User: My target is Hcp, the tube protein of the Escherichia coli type VI secretion system.

Its sequence: MGNRWQSGHENEIFTFSLANSITNTGLGSQLQGITFCKLIDKSTPLLINSINNNEQLFMEFDFYRINRFGRWEKYYYIQLRGAFLSAIHHQIIENQLDTETITVSYEFILCQHLIANTEFSYLVGTP

The starting nanobody: QVQLVESGGGSVQAGGSLRLSCAASGYSVSDRDTAWFRQAPGKGDERVAVIYSRDGRTNYADSVKGRFTISQDNAKNTVYLQMNSLKPEDTALYYCASLNGKFAGIRAWNWGQGTQVTVSS

Structure prediction before any mutation:
């Protein structure tokens, strides 16, 4: 009876990059989704299954940095509601790390800077 | 196909109690972490309680610690939230969520429709 979520990754930070874009066109904010890059790992087939089934998800992103005392601290947080994984792109190149890029669309986003106690949230209207 | 159905919400006076239920199908509650979230108007969702499938340990938000208890019944495939000493600020849509995946600092949850809890003073 395996628990695929217990691999020892609960407090690790492995996201190589994350990009989010919010623009204002004069008609309101436009949310262009989130793209993040990670190593290909045991979660990759699960992500493909989520895309294939068009699963609606609630997603949380924890961001950590090493503070001035040399300890990991959570400093930034993103929460997505009504989220869908819309694309996954594998990059498997000889003599390079095997990575994948995942694109997420969402209906609601919350961004919080946990040290400064500032936040932004936005509910996307219907397209 | 994973489904989560919440029940047990309603209106209650401050100081009262409610017990929420989360009936799961398509998976065993013993195989995934379960959390209760709440959404109040104009705010992001707050994770109020978690029960971890690995060891049965629980964790609570400071705002509910000592008043709320998460538990699960594997035979009924159901997770509960016992809410005691309710306050008006506990008024929210409560929903349960089942951890679909956790990777690279990211948690993805399957979630239910939620059940409304209203606490009047």
């Amino acid at each position: 009876m395996g628990n695929r979520w217990q691999s020892g990754h609960e407090n690790e930070i492995f996201t190589f990059s994350l990009a989010n874009s919010i623009t204002n066109t004069g008609l309101g904010s436009q949310l262009q989704g989130i793209t993040f890059c990670k190593l290909i790992d045991k979660s990759t087939p699960l992500l493909i299954n989520s895309i294939n089934n068009n699963e609606q998800l609630f997603m949380e992103f924890d961001f950590y940095r090493i503070n001035r005392f040399g300890r990991w601290e959570k400093y930034y947080y993103i929460q997505l509601r009504g989220a869908f994984l819309s694309a996954i792109h594998h990059q498997i190149i000889e003599n390079q790390l095997d990575t994948e890029t995942i694109t997420v669309s969402y209906e609601f986003i919350l961004c919080q800077h946990l040290i400064a106690n500032t936040e932004f949230s936005y509910l996307v209207g219907t397209p | 196909q994973v489904q989560l159905v919440e029940s047990g919400g309603g209106s209650v006076q401050a100081g009262g109690s409610l017990r929420l239920s989360c009936a799961a199908s398509g998976y065993s509650v013993s195989d995934r972490d379960t959390a209760w979230f709440r959404q109040a108007p104009g705010k992001g969702d707050e994770r109020v309680a978690v029960i971890y499938s690995r060891d049965g340990r629980t964790n609570y938000a400071d705002s509910v610690k000592g008043r709320f208890t998460i538990s699960q019944d594997n035979a009924k495939n159901t997770v509960y939230l016992q809410m005691n000493s309710l306050k008006p600020e506990d008024t929210a849509l409560y929903y349960c969520a089942s951890l679909n995946g956790k990777f690279a600092g990211i948690r993805a949850w399957n979630w239910g429709q939620g059940t409304q809890v209203t606490v009047s003073s």

Where is the site?

Model: It spans strands, a helix and neighbouring loops of Hcp, met by the nanobody's CDR3 and framework. All structures and binding effects here are computed, not measured. Numbering is sequential along each chain, without an antibody scheme.

User: Nanobody Gly105 makes a backbone hydrogen bond with Hcp's Asp62. True or false: mutating glycine 105 to aspartate leaves binding about equal?

Model: False; predicted binding is far worse, with no reliable placement on Hcp. Repulsion from Asp62 may be responsible.

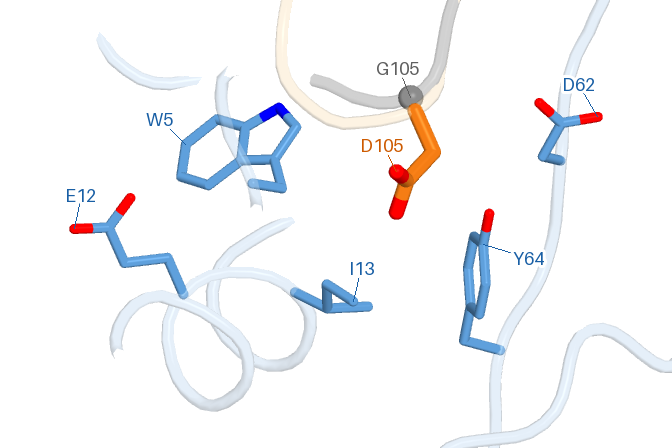
Glycine 105 to aspartate near Hcp's Glu12 and Asp62, with the old side chain gray, the new orange and target residues blue. Only one of the repeated predictions is pictured each time, with dashes for its possible hydrogen bonds; the text follows the consensus of the predictions, so the two can differ.

User: How do arginine 32 to threonine and alanine 108 to serine together affect recognition? Arg32, in CDR1, has no stable contact; Ala108 rests against Hcp's Met59.

Model: Predicted recognition suffers badly, and the docking is uncertain. Serine may suit the nonpolar methionine poorly, but either mutation could be responsible.

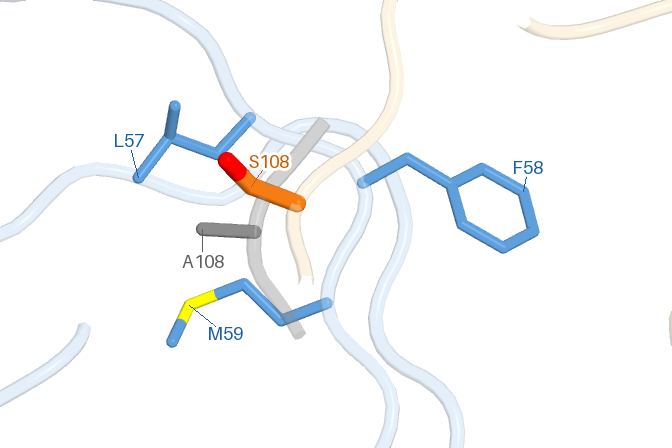
Alanine 108 to serine beside Hcp's Leu57, Phe58 and Met59.

User: What happens to affinity with leucine 99 to tryptophan? This CDR3 leucine makes no consistent contact.

Model: Predicted affinity falls steeply, and no dependable complex emerges. Contacts don't explain it; perhaps the bulk distorts CDR3.

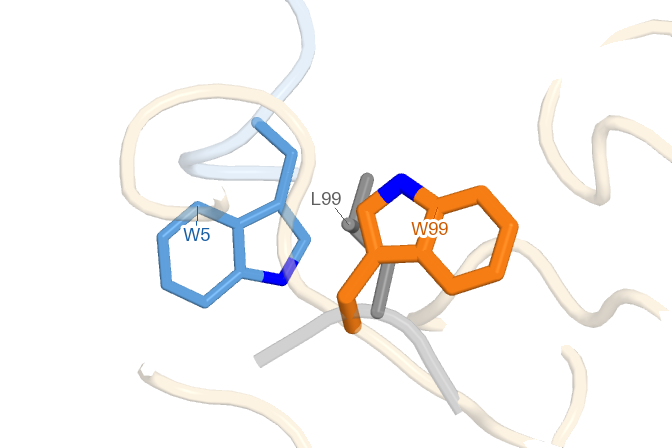
Leucine 99 to tryptophan, overlaid on the earlier pose, with Hcp's Trp5.

User: Would arginine 54 to tyrosine plus isoleucine 106 to threonine be a gain or a loss? Arg54, in CDR2, lacks lasting contacts; Ile106 nestles against Hcp's Phe36 and Phe61.

Model: A predicted loss, with the orientation unresolved. Threonine probably suits those aromatic rings less well, though the mutations aren't separated.

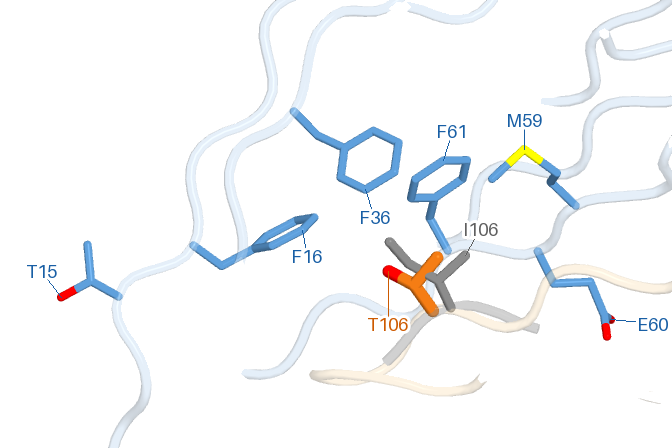
Isoleucine 106 to threonine near Hcp's Phe16, Phe36 and Phe61.

User: Gly101, in CDR3, has no regular partner. True or false: the glycine 101 to alanine variant binds about as well as the start?

Model: False; it is predicted to bind better and becomes the current lead. Ala101 grazes Hcp's Ser43, Leu46 and Leu47. Its methyl may fill a small gap or steady the loop.

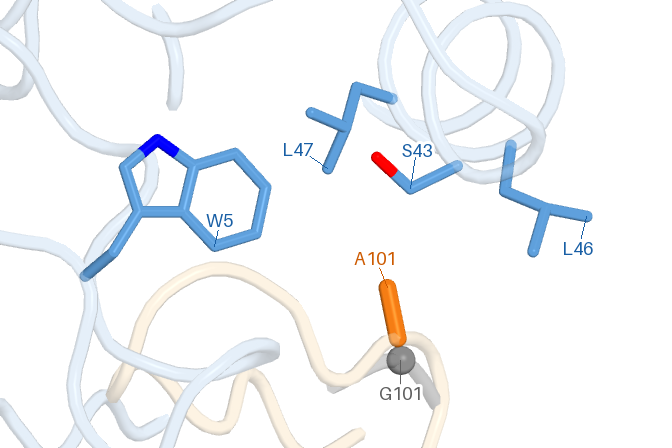
Glycine 101 to alanine beside Hcp's Ser43, Leu46 and Leu47.

User: Help me understand how phenylalanine 103 to leucine affects recognition. The ring lies against Hcp's Phe36, Lys38, Ser43 and Leu47.

Model: Recognition suffers in the prediction. Leucine keeps Phe36 and Lys38 but loses Ser43 and Leu47, apparently gaining nothing in exchange.

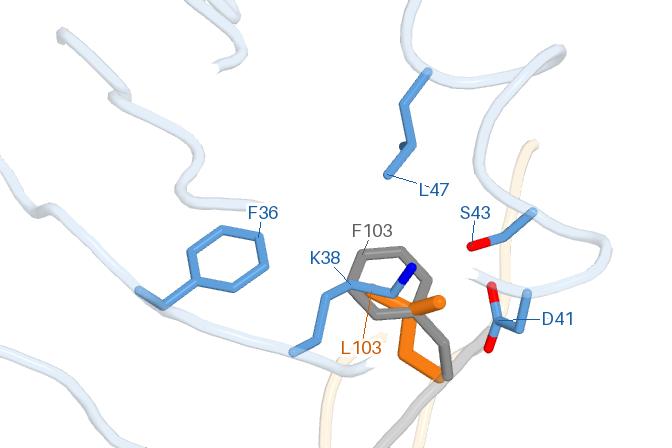
Phenylalanine 103 to leucine among Hcp's Phe36, Lys38, Ser43 and Leu47.

User: What happens to affinity if phenylalanine 103 to leucine comes with asparagine 110 to aspartate? Asn110 brushes Hcp's Glu55 and Leu57.

Model: Modelled affinity falls far below the current lead's. The nanobody shifts: Leu103 only skims Hcp's Trp5, Ser43 and Leu47, Asp110 disengages, and framework Trp111 loses Hcp's Gln56 and Leu57. Leucine alone costs less, so aspartate probably adds harm, perhaps by repelling Glu55.

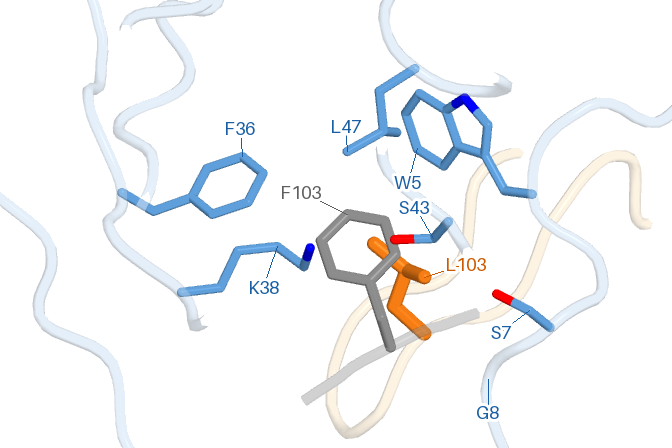
Phenylalanine 103 to leucine in the double mutant, with Hcp's Trp5, Ser43 and Leu47.

User: Is asparagine 100 to alanine a gain or a loss? Asn100 hydrogen-bonds to Hcp's Ser50 and Glu55.

Model: Neither; predicted binding is about the same, so the current lead stays. Alanine has no stable contact, suggesting those hydrogen bonds contribute little.

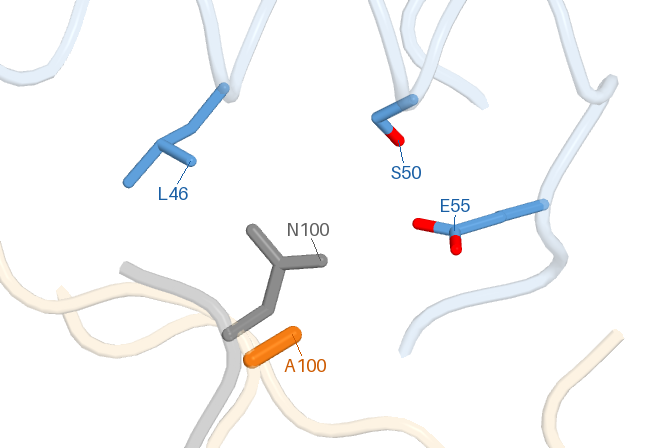
Asparagine 100 to alanine near Hcp's Leu46, Ser50 and Glu55.

User: Take asparagine 100 to phenylalanine with glycine 105 to isoleucine, both hydrogen-bonding positions. True or false: this design and the current lead bind about equally?

Model: False; it is expected to bind worse. Yet Phe100 meets Hcp's Leu46, Leu47, Ser50 and Leu57, while Ile105 keeps the Asp62 backbone bond and lies against Hcp's Glu12, Asp62, Phe63 and Tyr64. The contacts don't explain the loss; either bulky residue might strain the loop.

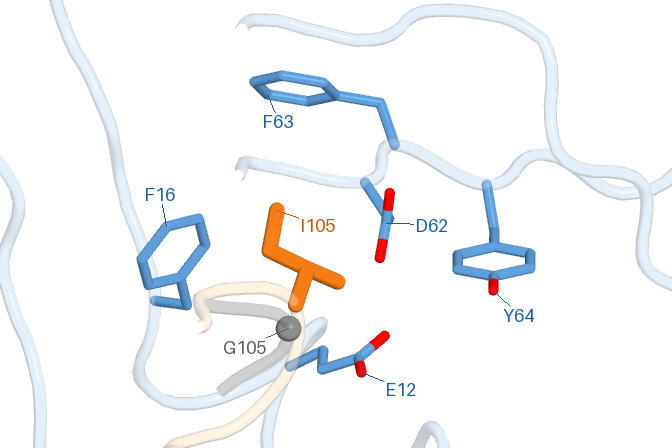
Glycine 105 to isoleucine near Hcp's Glu12, Asp62, Phe63 and Tyr64.

User: I wonder how tryptophan 109 to glutamate affects recognition. Trp109 leans on Hcp's Phe58, pairs with its backbone and hydrogen-bonds to Hcp's Glu60.

Model: Computed recognition suffers severely, leaving no trustworthy binding mode. Losing the ring and bringing negative charge toward Glu60 probably both hurt.

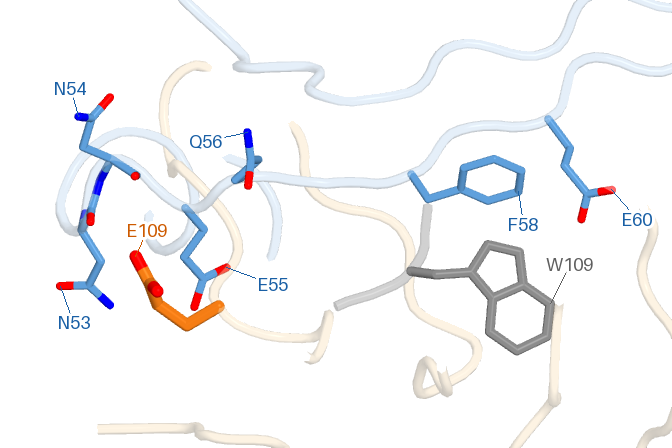
Tryptophan 109 to glutamate, overlaid on the earlier pose, with Hcp's Phe58 and Glu60.

User: What does isoleucine 106 to aspartate do to affinity, given isoleucine's contacts with Hcp's Phe36 and Phe61?

Model: Predicted affinity drops sharply, without a convincing arrangement. Burying a charge against aromatic rings is likely costly.

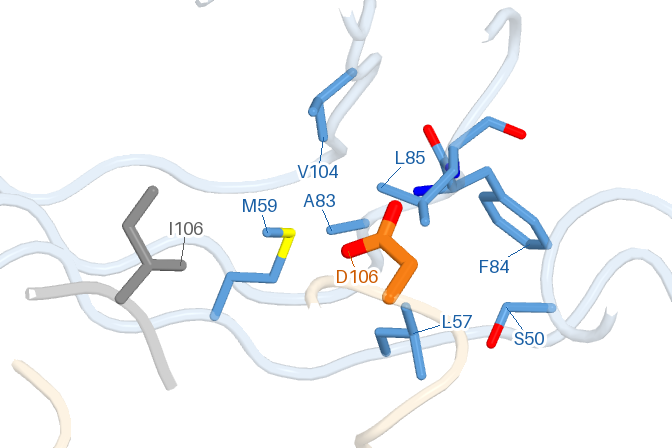
Isoleucine 106 to aspartate, overlaid on the earlier pose, with Hcp's Leu57, Met59 and Leu85.

User: Gain or loss: asparagine 100 to leucine with alanine 104 to aspartate? Asn100 bonds to Hcp's Ser50 and Glu55; Ala104 lightly touches Hcp's Glu12 and Phe14.

Model: A predicted gain, making this the current lead. Leu100 settles against Hcp's Leu57, and Asp104 against Hcp's Ile13, Phe14 and Thr15. A closer fit at either position could explain it; neither mutation is tested alone.

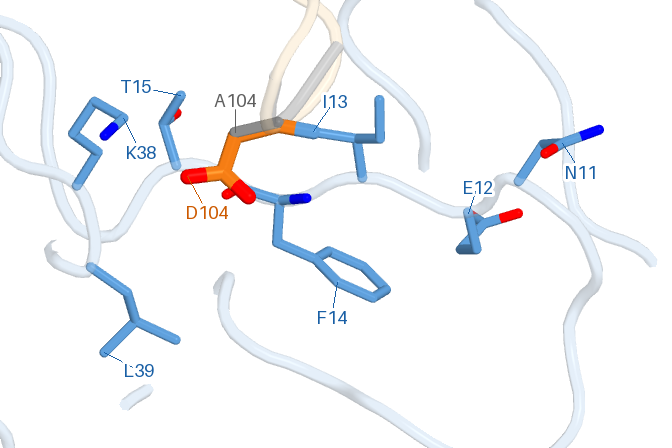
Alanine 104 to aspartate beside Hcp's Ile13, Phe14 and Thr15.

User: Combine isoleucine 106 to aspartate with tryptophan 109 to isoleucine, where the old residues touch Hcp's Phe36 and Phe61, and Phe58 and Glu60, respectively. True or false: binding stays about equal?

Model: False; modelled binding is far worse, with no clear placement. Asp106 alone is very damaging in the previous lead, so Ile109's share is unknown.

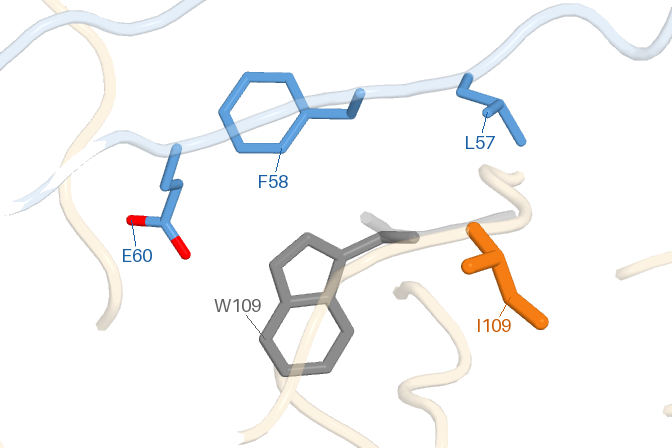
Tryptophan 109 to isoleucine, overlaid on the earlier pose, with Hcp's Leu57, Phe58 and Glu60.

User: How does leucine 100 to proline affect recognition? Leu100 sits against Hcp's Leu57.

Model: Predicted recognition suffers greatly. The nanobody moves and proline just grazes Hcp's Leu46. Asp104 loses Hcp's Ile13 and Thr15, and Trp111 loses Leu57. Since alanine is tolerated here earlier, proline's constrained backbone is the likely cause.

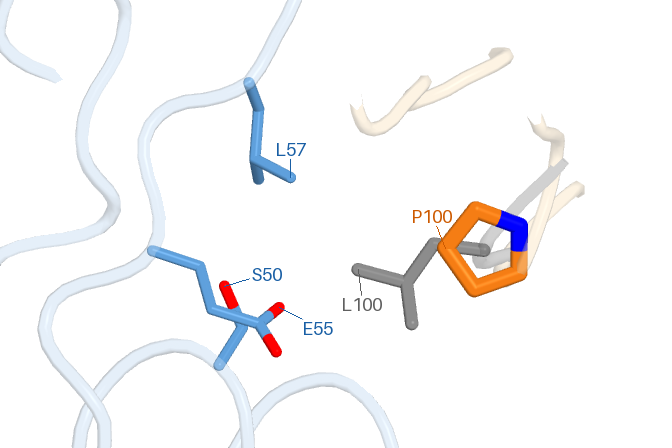
Leucine 100 to proline near Hcp's Ser50, Glu55 and Leu57.

User: What happens to affinity with phenylalanine 103 to glutamine? The ring still contacts Hcp's Phe36, Lys38, Ser43 and Leu47.

Model: Predicted affinity rises, and this becomes the current lead. Gln103 rests against Hcp's Leu39 and hydrogen-bonds to its backbone and to Hcp's Asp41. Leu100 also gains Hcp's Leu46 and Leu47, and Ala101 closes on Leu47. Unlike leucine, glutamine offers polar bonds, which may let the loop seat more snugly.

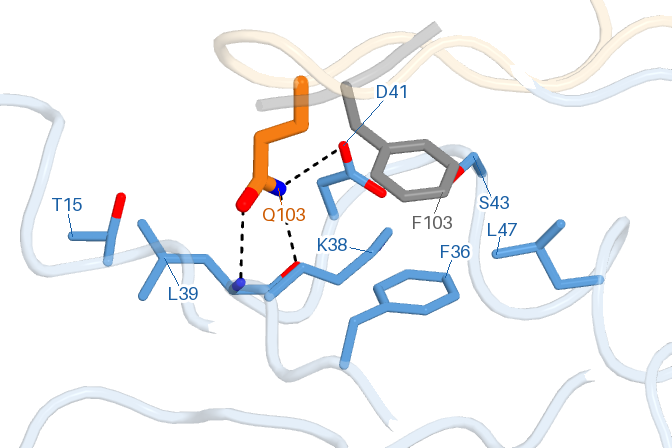
Phenylalanine 103 to glutamine among Hcp's Lys38, Leu39, Asp41 and Leu47.

User: Which design is best overall?

Model: That last one, carrying Leu100, Ala101, Gln103 and Asp104. It is predicted to bind far better than the start, with a confidently modelled interface.

Its sequence: QVQLVESGGGSVQAGGSLRLSCAASGYSVSDRDTAWFRQAPGKGDERVAVIYSRDGRTNYADSVKGRFTISQDNAKNTVYLQMNSLKPEDTALYYCASLLAKQDGIRAWNWGQGTQVTVSS

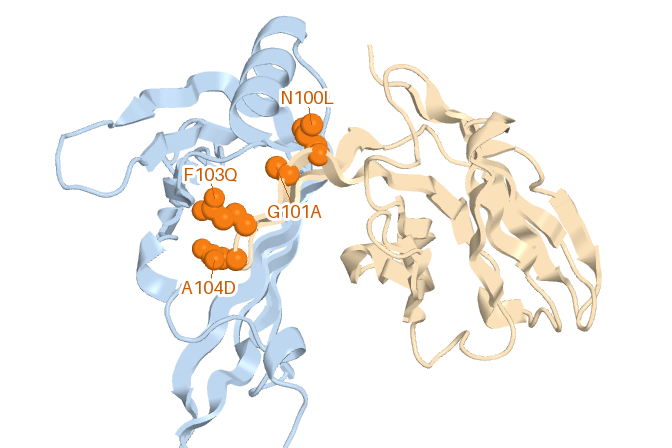
The final complex, with Hcp pale blue, the nanobody pale orange and side chains differing from the start as orange spheres.

User: What does this target want from a binder?

Model: The predictions favor a CDR3 that pairs with Hcp's backbone at Phe58, Glu60 and Asp62, through Trp109, Arg107 and Gly105. They favor hydrophobic Ile106 against Hcp's Phe16, Phe36 and Phe61, and aromatic Trp109 against Phe58. Nonpolar Leu100 and small Ala101 suit the patch around Hcp's Leu47, while polar Gln103 finds Leu39 and Asp41, and Asp104 hydrogen-bonds to Thr15.

Other contacts persist but go untested: the nanobody's Arg47 and Arg107 form salt bridges with Hcp's Glu60, its Asp45 pairs with Hcp's Arg81, and its Phe37 and Trp111 lie against Hcp's Phe58.

The predictions disfavor acidic residues at binder positions 105, 106, 109 and probably 110, along with tryptophan at 99, proline at 100 and leucine at 103.